The target was the UPF0235 protein C3F18_08800 from Pseudomonadota: MSAPWYRIDGDRAILTLHIQPGAKRTGIAGIHDGALKIRIAAPPVEGQANAKLLDFLKKAFDVPSSRVILRQGSSGRRKVVEIHGSRRSPDDMVNLSDKTTPP

The starting binder was a nanobody of 122 residues: QLQLVESGGGLVQPGGSLRLSCEASGFTSDIYLTGWYRQAPGKQRELVAFIYSGGFTNYADSVKGRFTISRDNAKNTVYLQMNSLRPEDTAIYYCATGRGPFGVAESGFVYWGKGTPVTVSS

The predicted pose of the binder on its target:
């Protein structure tokens, strides 16, 4: 399965992201120009924004920090991140599911 | 702890509109995801729409173009505007929210309201 903002290569997902720091809360904002737009609750200081981004992604994909790798865009808004060995698809972040049942 | 209170349900004729509200109170700082589910009698509960704290939204195909989810952060309230209602939209509507950055497929919803009934009948 693929979409413009991610590619699957074996057990890794390669994500193209557009980051918007300075937000009140970290969260997905949309999909534009082949990238997933993410607002980041961190100051517009790139080291802090990168750290918050990677923490968000490791939690979203349920993997240790060592499996979330920033490949491109250590400075700048457009980033390429690899997620290794996750059981979650990138689609699970944006698509509806009918698998969750309330108690 | 976090509490969710739904309101705005009721009886409406086909083609009518309702706006549901989900007001969150208590510890709200970690809400990443809010969704609306519905359950009709004898049916499984289904996710209708969701909104991430960053503004991303999505909808079930059955409601696209008719329902709109939105959020007022100042009031800690999420709305579901339901237009062009049909008898098959009859259900109890539940608000749910998630505290983690998880997607909807993975038990991302931790807190649930008690539901607000919606009946669409001529």
């Amino acid at each position: 399965m693929s979409a413009p903002w991610y590619r699957i290569d074996g057990d890794r997902a390669i994500l193209t992201l557009h980051i918007q720091p300075g937000a009140k809360r970290t969260g997905i904002a949309g999909i534009h120009d082949g990238a997933l737009k993410i607002r980041i609750a961190a100051p517009p200081v790139e080291g802090q924004a990168n750290a918050k981004l990677l923490d968000f992604l490791k939690k979203a994909f349920d993997v240790p920090s060592s499996r979330v790798i920033l490949r491109q865009g250590s400075s700048g808004r457009r980033k390429v991140v690899e997620i290794h060995g996750s059981r979650r698809s990138p689609d699970d972040m944006v698509n509806l599911s009918d698998k969750t049942t309330p108690p | 702890q976090l509490q969710l209170v739904e309101s705005g349900g009721g009886l409406v004729q086909p083609g009518g509109s309702l706006r549901l509200s989900c007001e969150a109170s208590g510890f709200t700082s970690d809400i990443y995801l809010t969704g609306w589910y519905r359950q009709a009698p004898g049916k499984q509960r289904e996710l209708v729409a969701f909104i991430y704290s960053g503004g991303f939204t999505n909808y079930a195909d059955s409601v696209k173009g008719r329902f709109t989810i939105s959020r007022d952060n100042a009031k800690n309230t999420v709305y579901l505007q339901m237009n062009s209602l049909r008898p098959e939209d009859t259900a109890i509507y539940y608000c749910a929210t998630g505290r983690g950055p998880f997607g909807v497929a993975e038990s991302g919803f931790v807190y649930w309201g008690k539901g607000t009934p919606v009946t669409v009948s001529s």

Residues are numbered sequentially along each chain, not by an antibody scheme. The site on the target comprised a loop and strand from R25 to G30, the strand residue R39, the helical residues F56, K59 and A60, and a stretch from R88 to T100 in which loops flank the helical D92, M93 and V94. None of the binders was made or assayed, so all structures and effects on binding are predictions.

## Variant 1: F56→H and F102→E

Combining F56→H in CDR2 with F102→E in CDR3 was predicted to be deleterious. Both substitutions replaced a phenyl ring with a polar group, but neither this variant nor the starting design could be placed reliably on the target, so contacts offered no explanation. The starting design was retained.

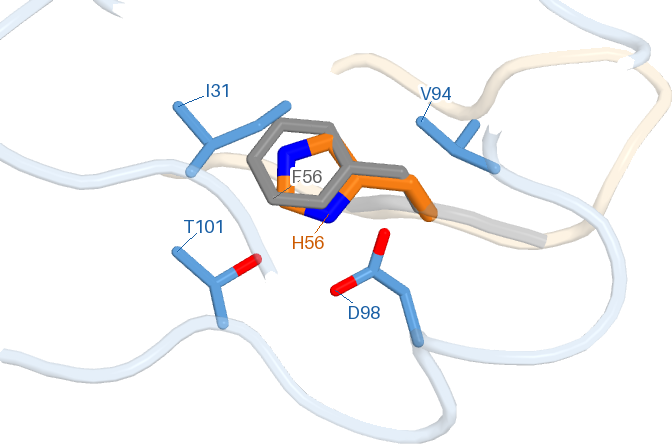
F56→H near target I31, V94, D98 and T101, with the old binder laid onto the new pose (old side chain gray, new orange, target residues blue). Throughout, dashed lines are the polar contacts of just the one model drawn; the text goes by what most predictions agree on, which may be fewer bonds.

## Variant 2: A105→R

The CDR3 substitution A105→R was predicted to be beneficial and was carried forward. Where the alanine design had lacked a reliable binding mode, the arginine packed against target D92 and S97 and formed a salt bridge with D92. Pairing a long, positive side chain with this carboxylate probably helped to anchor the loop.

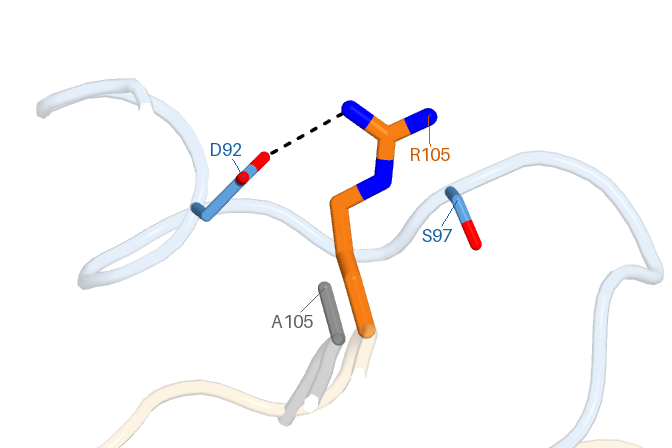
A105→R beside target D92 and S97.

## Variant 3: F102→D

F102→D was predicted to be strongly deleterious relative to the best design so far. The phenylalanine had rested against target R88, whereas the aspartate variant had no dependable pose. Although aspartate can pair with arginine, this position appeared to need a broad nonpolar surface more than a complementary charge.

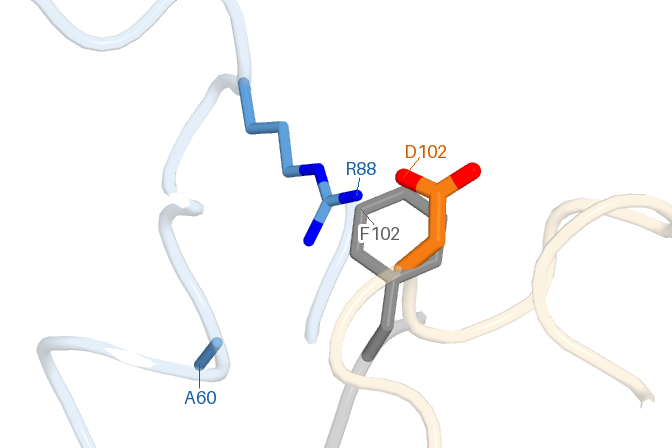
F102→D laid onto the earlier design's pose, with target A60 and R88.

## Variant 4: Y52→D

In CDR2, Y52→D had a strongly deleterious predicted effect. The tyrosine had packed against target I28 and M93 and hydrogen-bonded to the M93 backbone; with aspartate, the binder's placement became uncertain. Burying a charge beside two hydrophobic side chains was a likely cost.

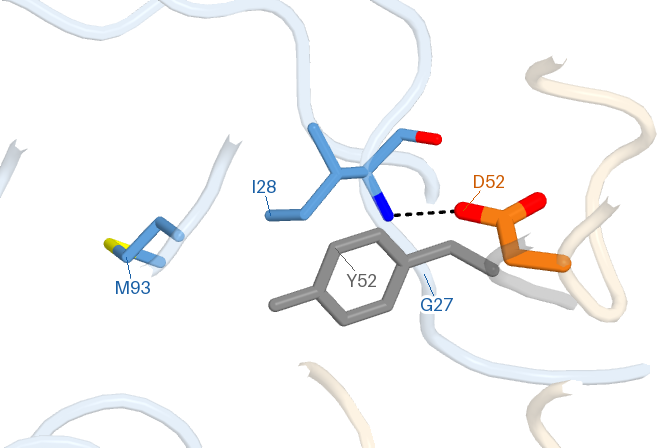
Y52→D with target G27, I28 and M93.

## Variant 5: T28→Q and F56→I

Together, T28→Q in CDR1 and F56→I were predicted to be strongly deleterious. The backbone of binder T28 had hydrogen-bonded to target R25. Binder F56 had shared a backbone hydrogen bond with target I28 and covered I28, A29, G30 and V94. No reliable pose remained. Branched isoleucine may fit that strand less well than a flat ring, but the two effects were not separable.

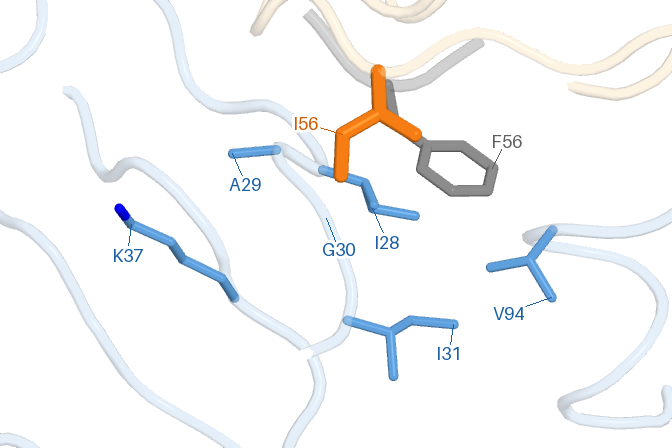
F56→I laid onto the earlier design's pose, with target I28 to I31, K37 and V94.

## Variant 6: V104→K

The prediction for V104→K in CDR3 was deleterious. Valine had only grazed target D92, N95 and P102, yet with lysine the complex could not be modelled confidently. Proximity to the acidic D92 was apparently not enough to favor a second positive charge beside binder R105.

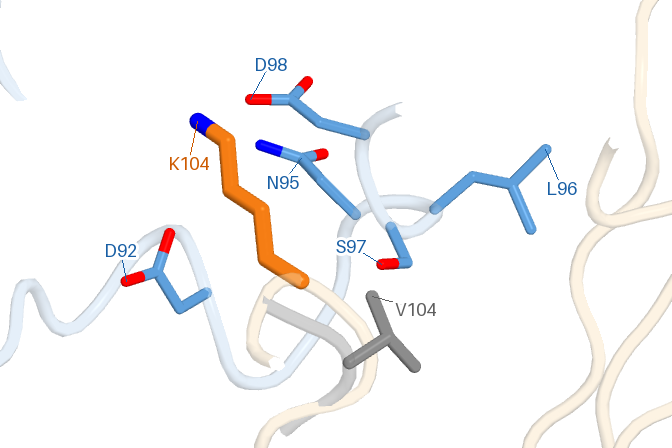
V104→K with target D92 and N95 to D98.

## Variant 7: V104→I

At the same position, V104→I was predicted to be beneficial, and it joined A105→R in the best design so far. In place of valine's glancing contacts, isoleucine packed against target N95 and L96 and made a backbone-to-backbone hydrogen bond with D92. One extra carbon plausibly improved the fit while keeping the position nonpolar.

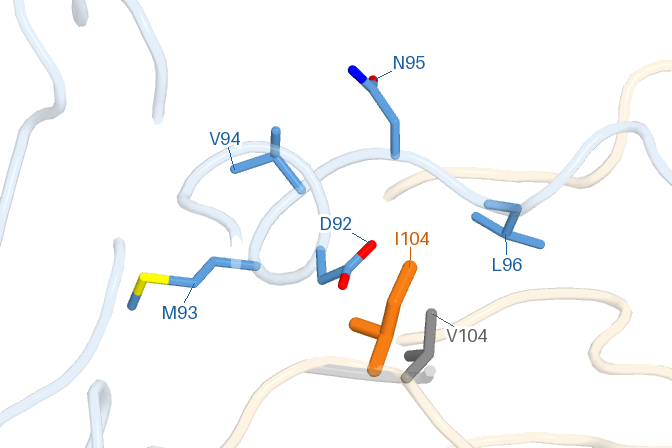
V104→I alongside target D92 to L96.

## Variant 8: F50→I and Y59→L

The CDR2 pair F50→I and Y59→L was predicted to be strongly deleterious. Binder F50 had lain against target V94 and L96, while Y59 had merely brushed L96. The variant had no well-defined pose despite remaining hydrophobic at both positions. Loss of the more engaged F50 ring was the likelier cause, though it was not examined alone.

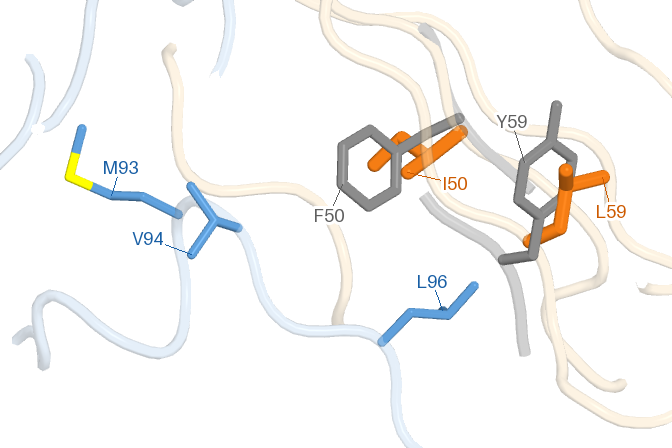
F50→I and Y59→L with target M93, V94 and L96.

## Variant 9: Y52→V and R99→P

Y52→V in CDR2 with R99→P in CDR3 was predicted to be beneficial, and both were kept. Valine preserved the packing against target I28 but gave up tyrosine's contacts with M93. Neither arginine nor proline at binder position 99 touched the target consistently. Elsewhere, binder Y32 shifted from target T26 to G27, and binder I104 ceased to pack against target N95 and L96.

These contacts did not readily explain the gain. Proline may have restrained CDR3, or the smaller valine may have let the loops settle differently, but neither substitution could be credited separately.

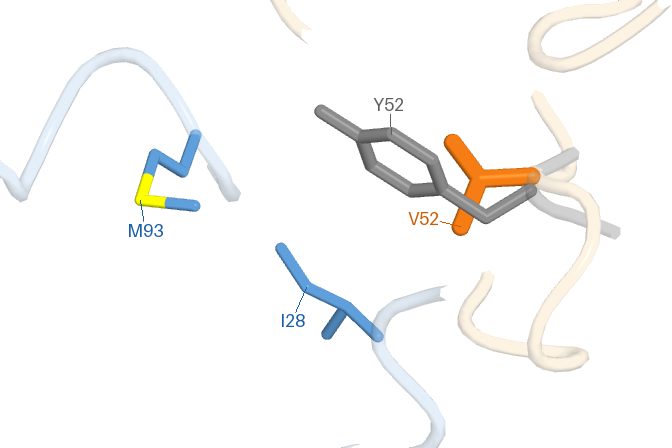
Y52→V with target I28 and M93.

## Variant 10: Y32→R

Against the new best design so far, Y32→R in CDR1 was predicted to be strongly deleterious. The tyrosine had contacted both G27 in the target's strand and F56 in its helix, and the arginine variant lacked a credible pose. A flexible, charged chain was probably a poor replacement for a ring against glycine and phenylalanine.

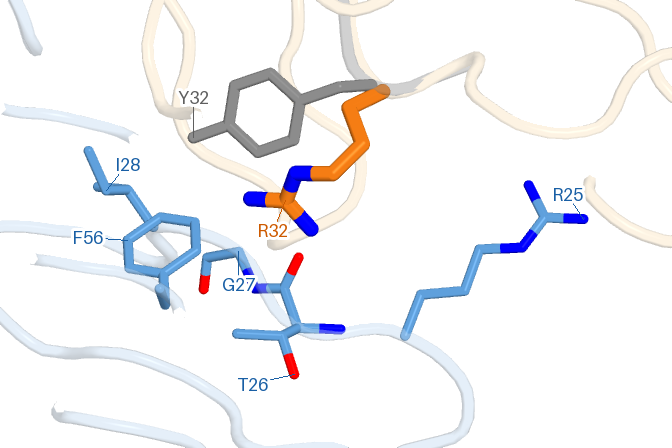
Y32→R laid onto the earlier design's pose, with target R25 to I28 and F56.

## Variant 11: F56→T and I104→Q

A strongly deleterious effect was predicted for F56→T with I104→Q. Binder F56 had covered target I28 to G30 and V94, while I104 by now packed against target M93 and V94 and shared a backbone hydrogen bond with S97. Both substitutions put polar groups at largely nonpolar contacts, and either could have accounted for the loss of a defined pose.

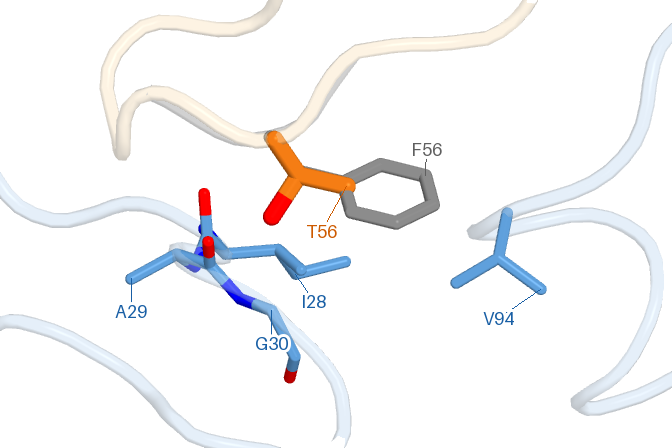
F56→T laid onto the earlier design's pose, with target I28, A29, G30 and V94.

## Variant 12: F102→Y and R105→Y

Introducing two tyrosines into CDR3, F102→Y and R105→Y, was predicted to be strongly deleterious. Binder F102 had packed against target A60, R88 and D92, and R105 had supplied the salt bridge to D92. The variant could not be positioned reliably. Tyrosine cannot form that ion pair, although the added hydroxyl at position 102 may also have contributed.

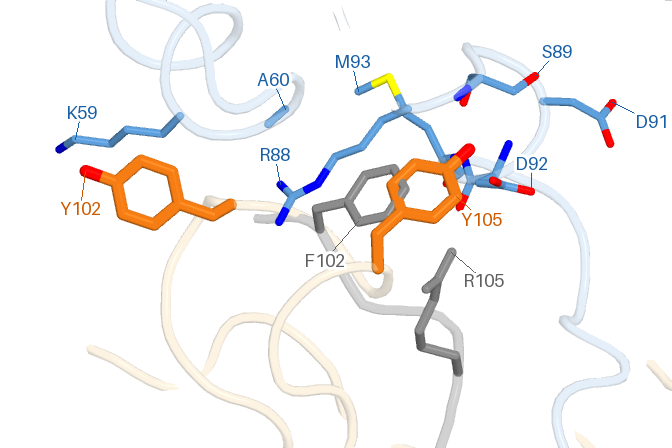
R105→Y and F102→Y laid onto the earlier design's pose, with target residues including A60, R88 and D92.

## Variant 13: F56→N and P101→L

F56→N, paired with P101→L in CDR3, was predicted to be strongly deleterious. Binder P101 had sat against the target helix at F56, K59 and A60, and the binder's own F56 against the I28 strand. With both changed, the binding mode was unresolved. Small, polar asparagine seemed unlikely to reproduce the ring's packing, but this variant alone could not apportion the loss.

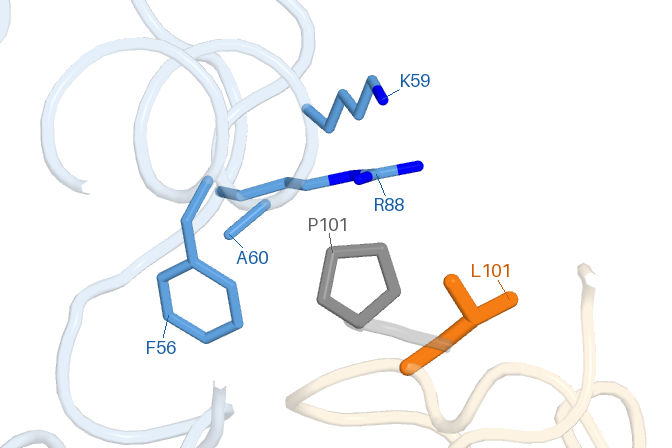
P101→L laid onto the earlier design's pose, with target F56, K59, A60 and R88.

## Variant 14: G55→F and F102→Y

For G55→F in CDR2 with F102→Y, the prediction was strongly deleterious. Binder G55 had made a main-chain hydrogen bond to the backbone of target I28, and F102 had contacted target A60, R88 and D92. No trustworthy pose was obtained. A bulky ring may have obstructed the close approach that glycine allowed, although the tyrosine's share remained unknown.

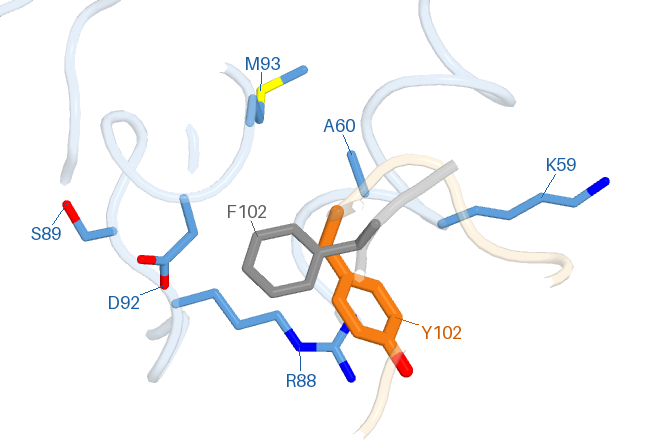
F102→Y with target K59, A60, R88, S89, D92 and M93.

## Variant 15: G54→I and E106→M

G54→I in CDR2 and E106→M in CDR3 were jointly predicted to be strongly deleterious. The backbone of binder G54 had hydrogen-bonded to target R39, whereas E106 had only skimmed target K99 and T100. The variant's placement was uncertain. Isoleucine may have distorted a loop that relied on glycine's flexibility, or removing a negative charge near K99 may have mattered.

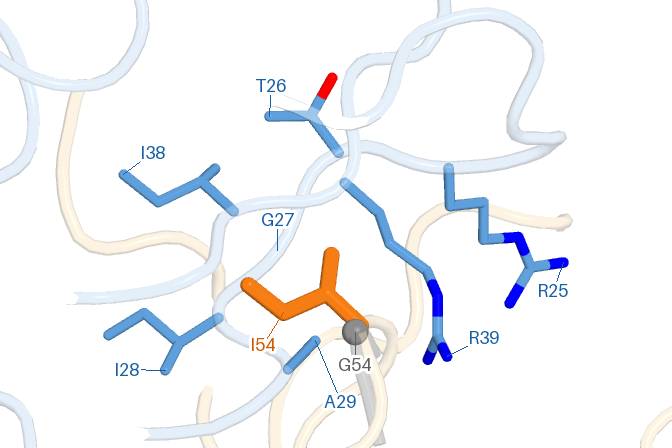
G54→I laid onto the earlier design's pose, with target R25 to A29, I38 and R39.

## Variant 16: P101→L

On its own, P101→L was predicted to be deleterious. Leucine retained proline's contacts with target F56, K59 and A60, and packing appeared between binder S53 and target R25 and between binder I104 and target L96. The contacts therefore did not explain the decline, which may have reflected the loss of proline's rigidity. The larger decline in variant 13 suggested that F56→N had carried a cost of its own.

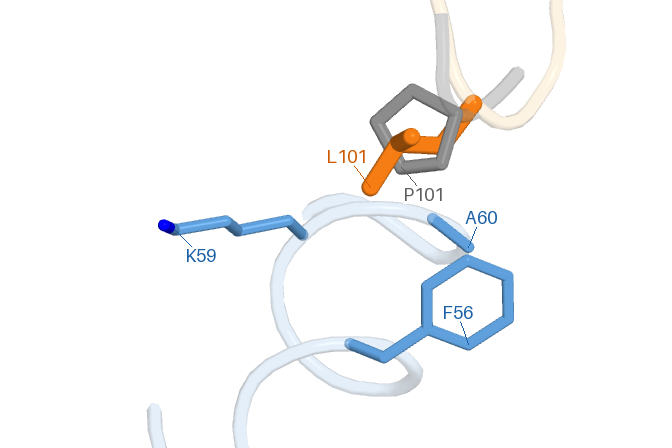
P101→L against target F56, K59 and A60.

## Variant 17: I104→V and R105→A

Restoring two starting residues through I104→V and R105→A was predicted to be deleterious. Valine lost isoleucine's packing against target M93 and V94, and its backbone bonded to target D92 instead of S97. Alanine lost the salt bridge and made only faint contact with D92 and S97. New packing between binder S53 and target R25 apparently did not compensate, in keeping with the separate gains in variants 2 and 7.

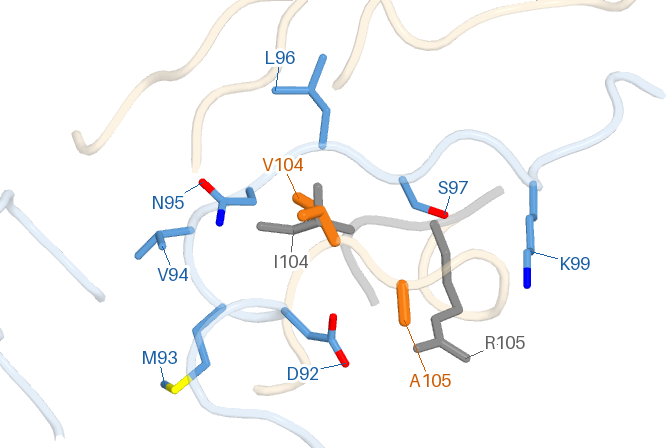
I104→V and R105→A with target D92 to S97 and K99.

## The final design and what the target favored

The best design overall was variant 9, which carried Y52→V, R99→P, V104→I and A105→R. It was predicted to be a large improvement on the start, and its interface was modelled with moderate confidence.

Its sequence was: QLQLVESGGGLVQPGGSLRLSCEASGFTSDIYLTGWYRQAPGKQRELVAFIVSGGFTNYADSVKGRFTISRDNAKNTVYLQMNSLRPEDTAIYYCATGPGPFGIRESGFVYWGKGTPVTVSS

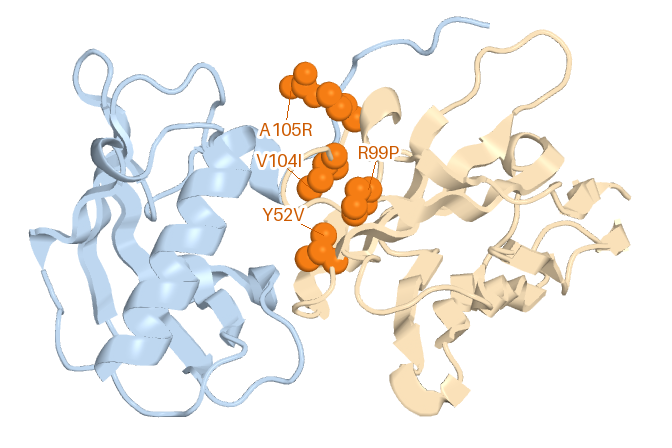
The final complex, with the target pale blue, the binder pale orange and side chains that differ from the start as orange spheres.

The predictions favored a largely hydrophobic interface built mainly from CDR2 and CDR3. In CDR2, binder S53, G54 and G55 hydrogen-bonded to target T26, R39 and I28, respectively, and the nonpolar V52 met I28. Aromatic residues surrounded this segment: binder F56 on target I28 to G30 and V94, binder F50 on target V94 and L96, and Y32 of CDR1 on target G27 and F56. Binder N58 and the framework residue L47 also packed against target L96, with N58 hydrogen-bonding to V94 and N95. In CDR3, the preferred residues were proline at 101 against the target helix, phenylalanine at 102 against target A60, R88 and D92, isoleucine at 104 against target M93 and V94, and arginine at 105 to pair with D92. Proline at 99 made no steady contact, and its value could not be separated from that of V52.

The predictions disfavored the charged residues tried at binder positions 32, 52, 102 and 104, as well as leucine at 101. On the weaker evidence of paired substitutions, they also favored keeping the rings at 50 and 56, avoiding tyrosine at 102, and leaving the glycines at 54 and 55 free of added bulk.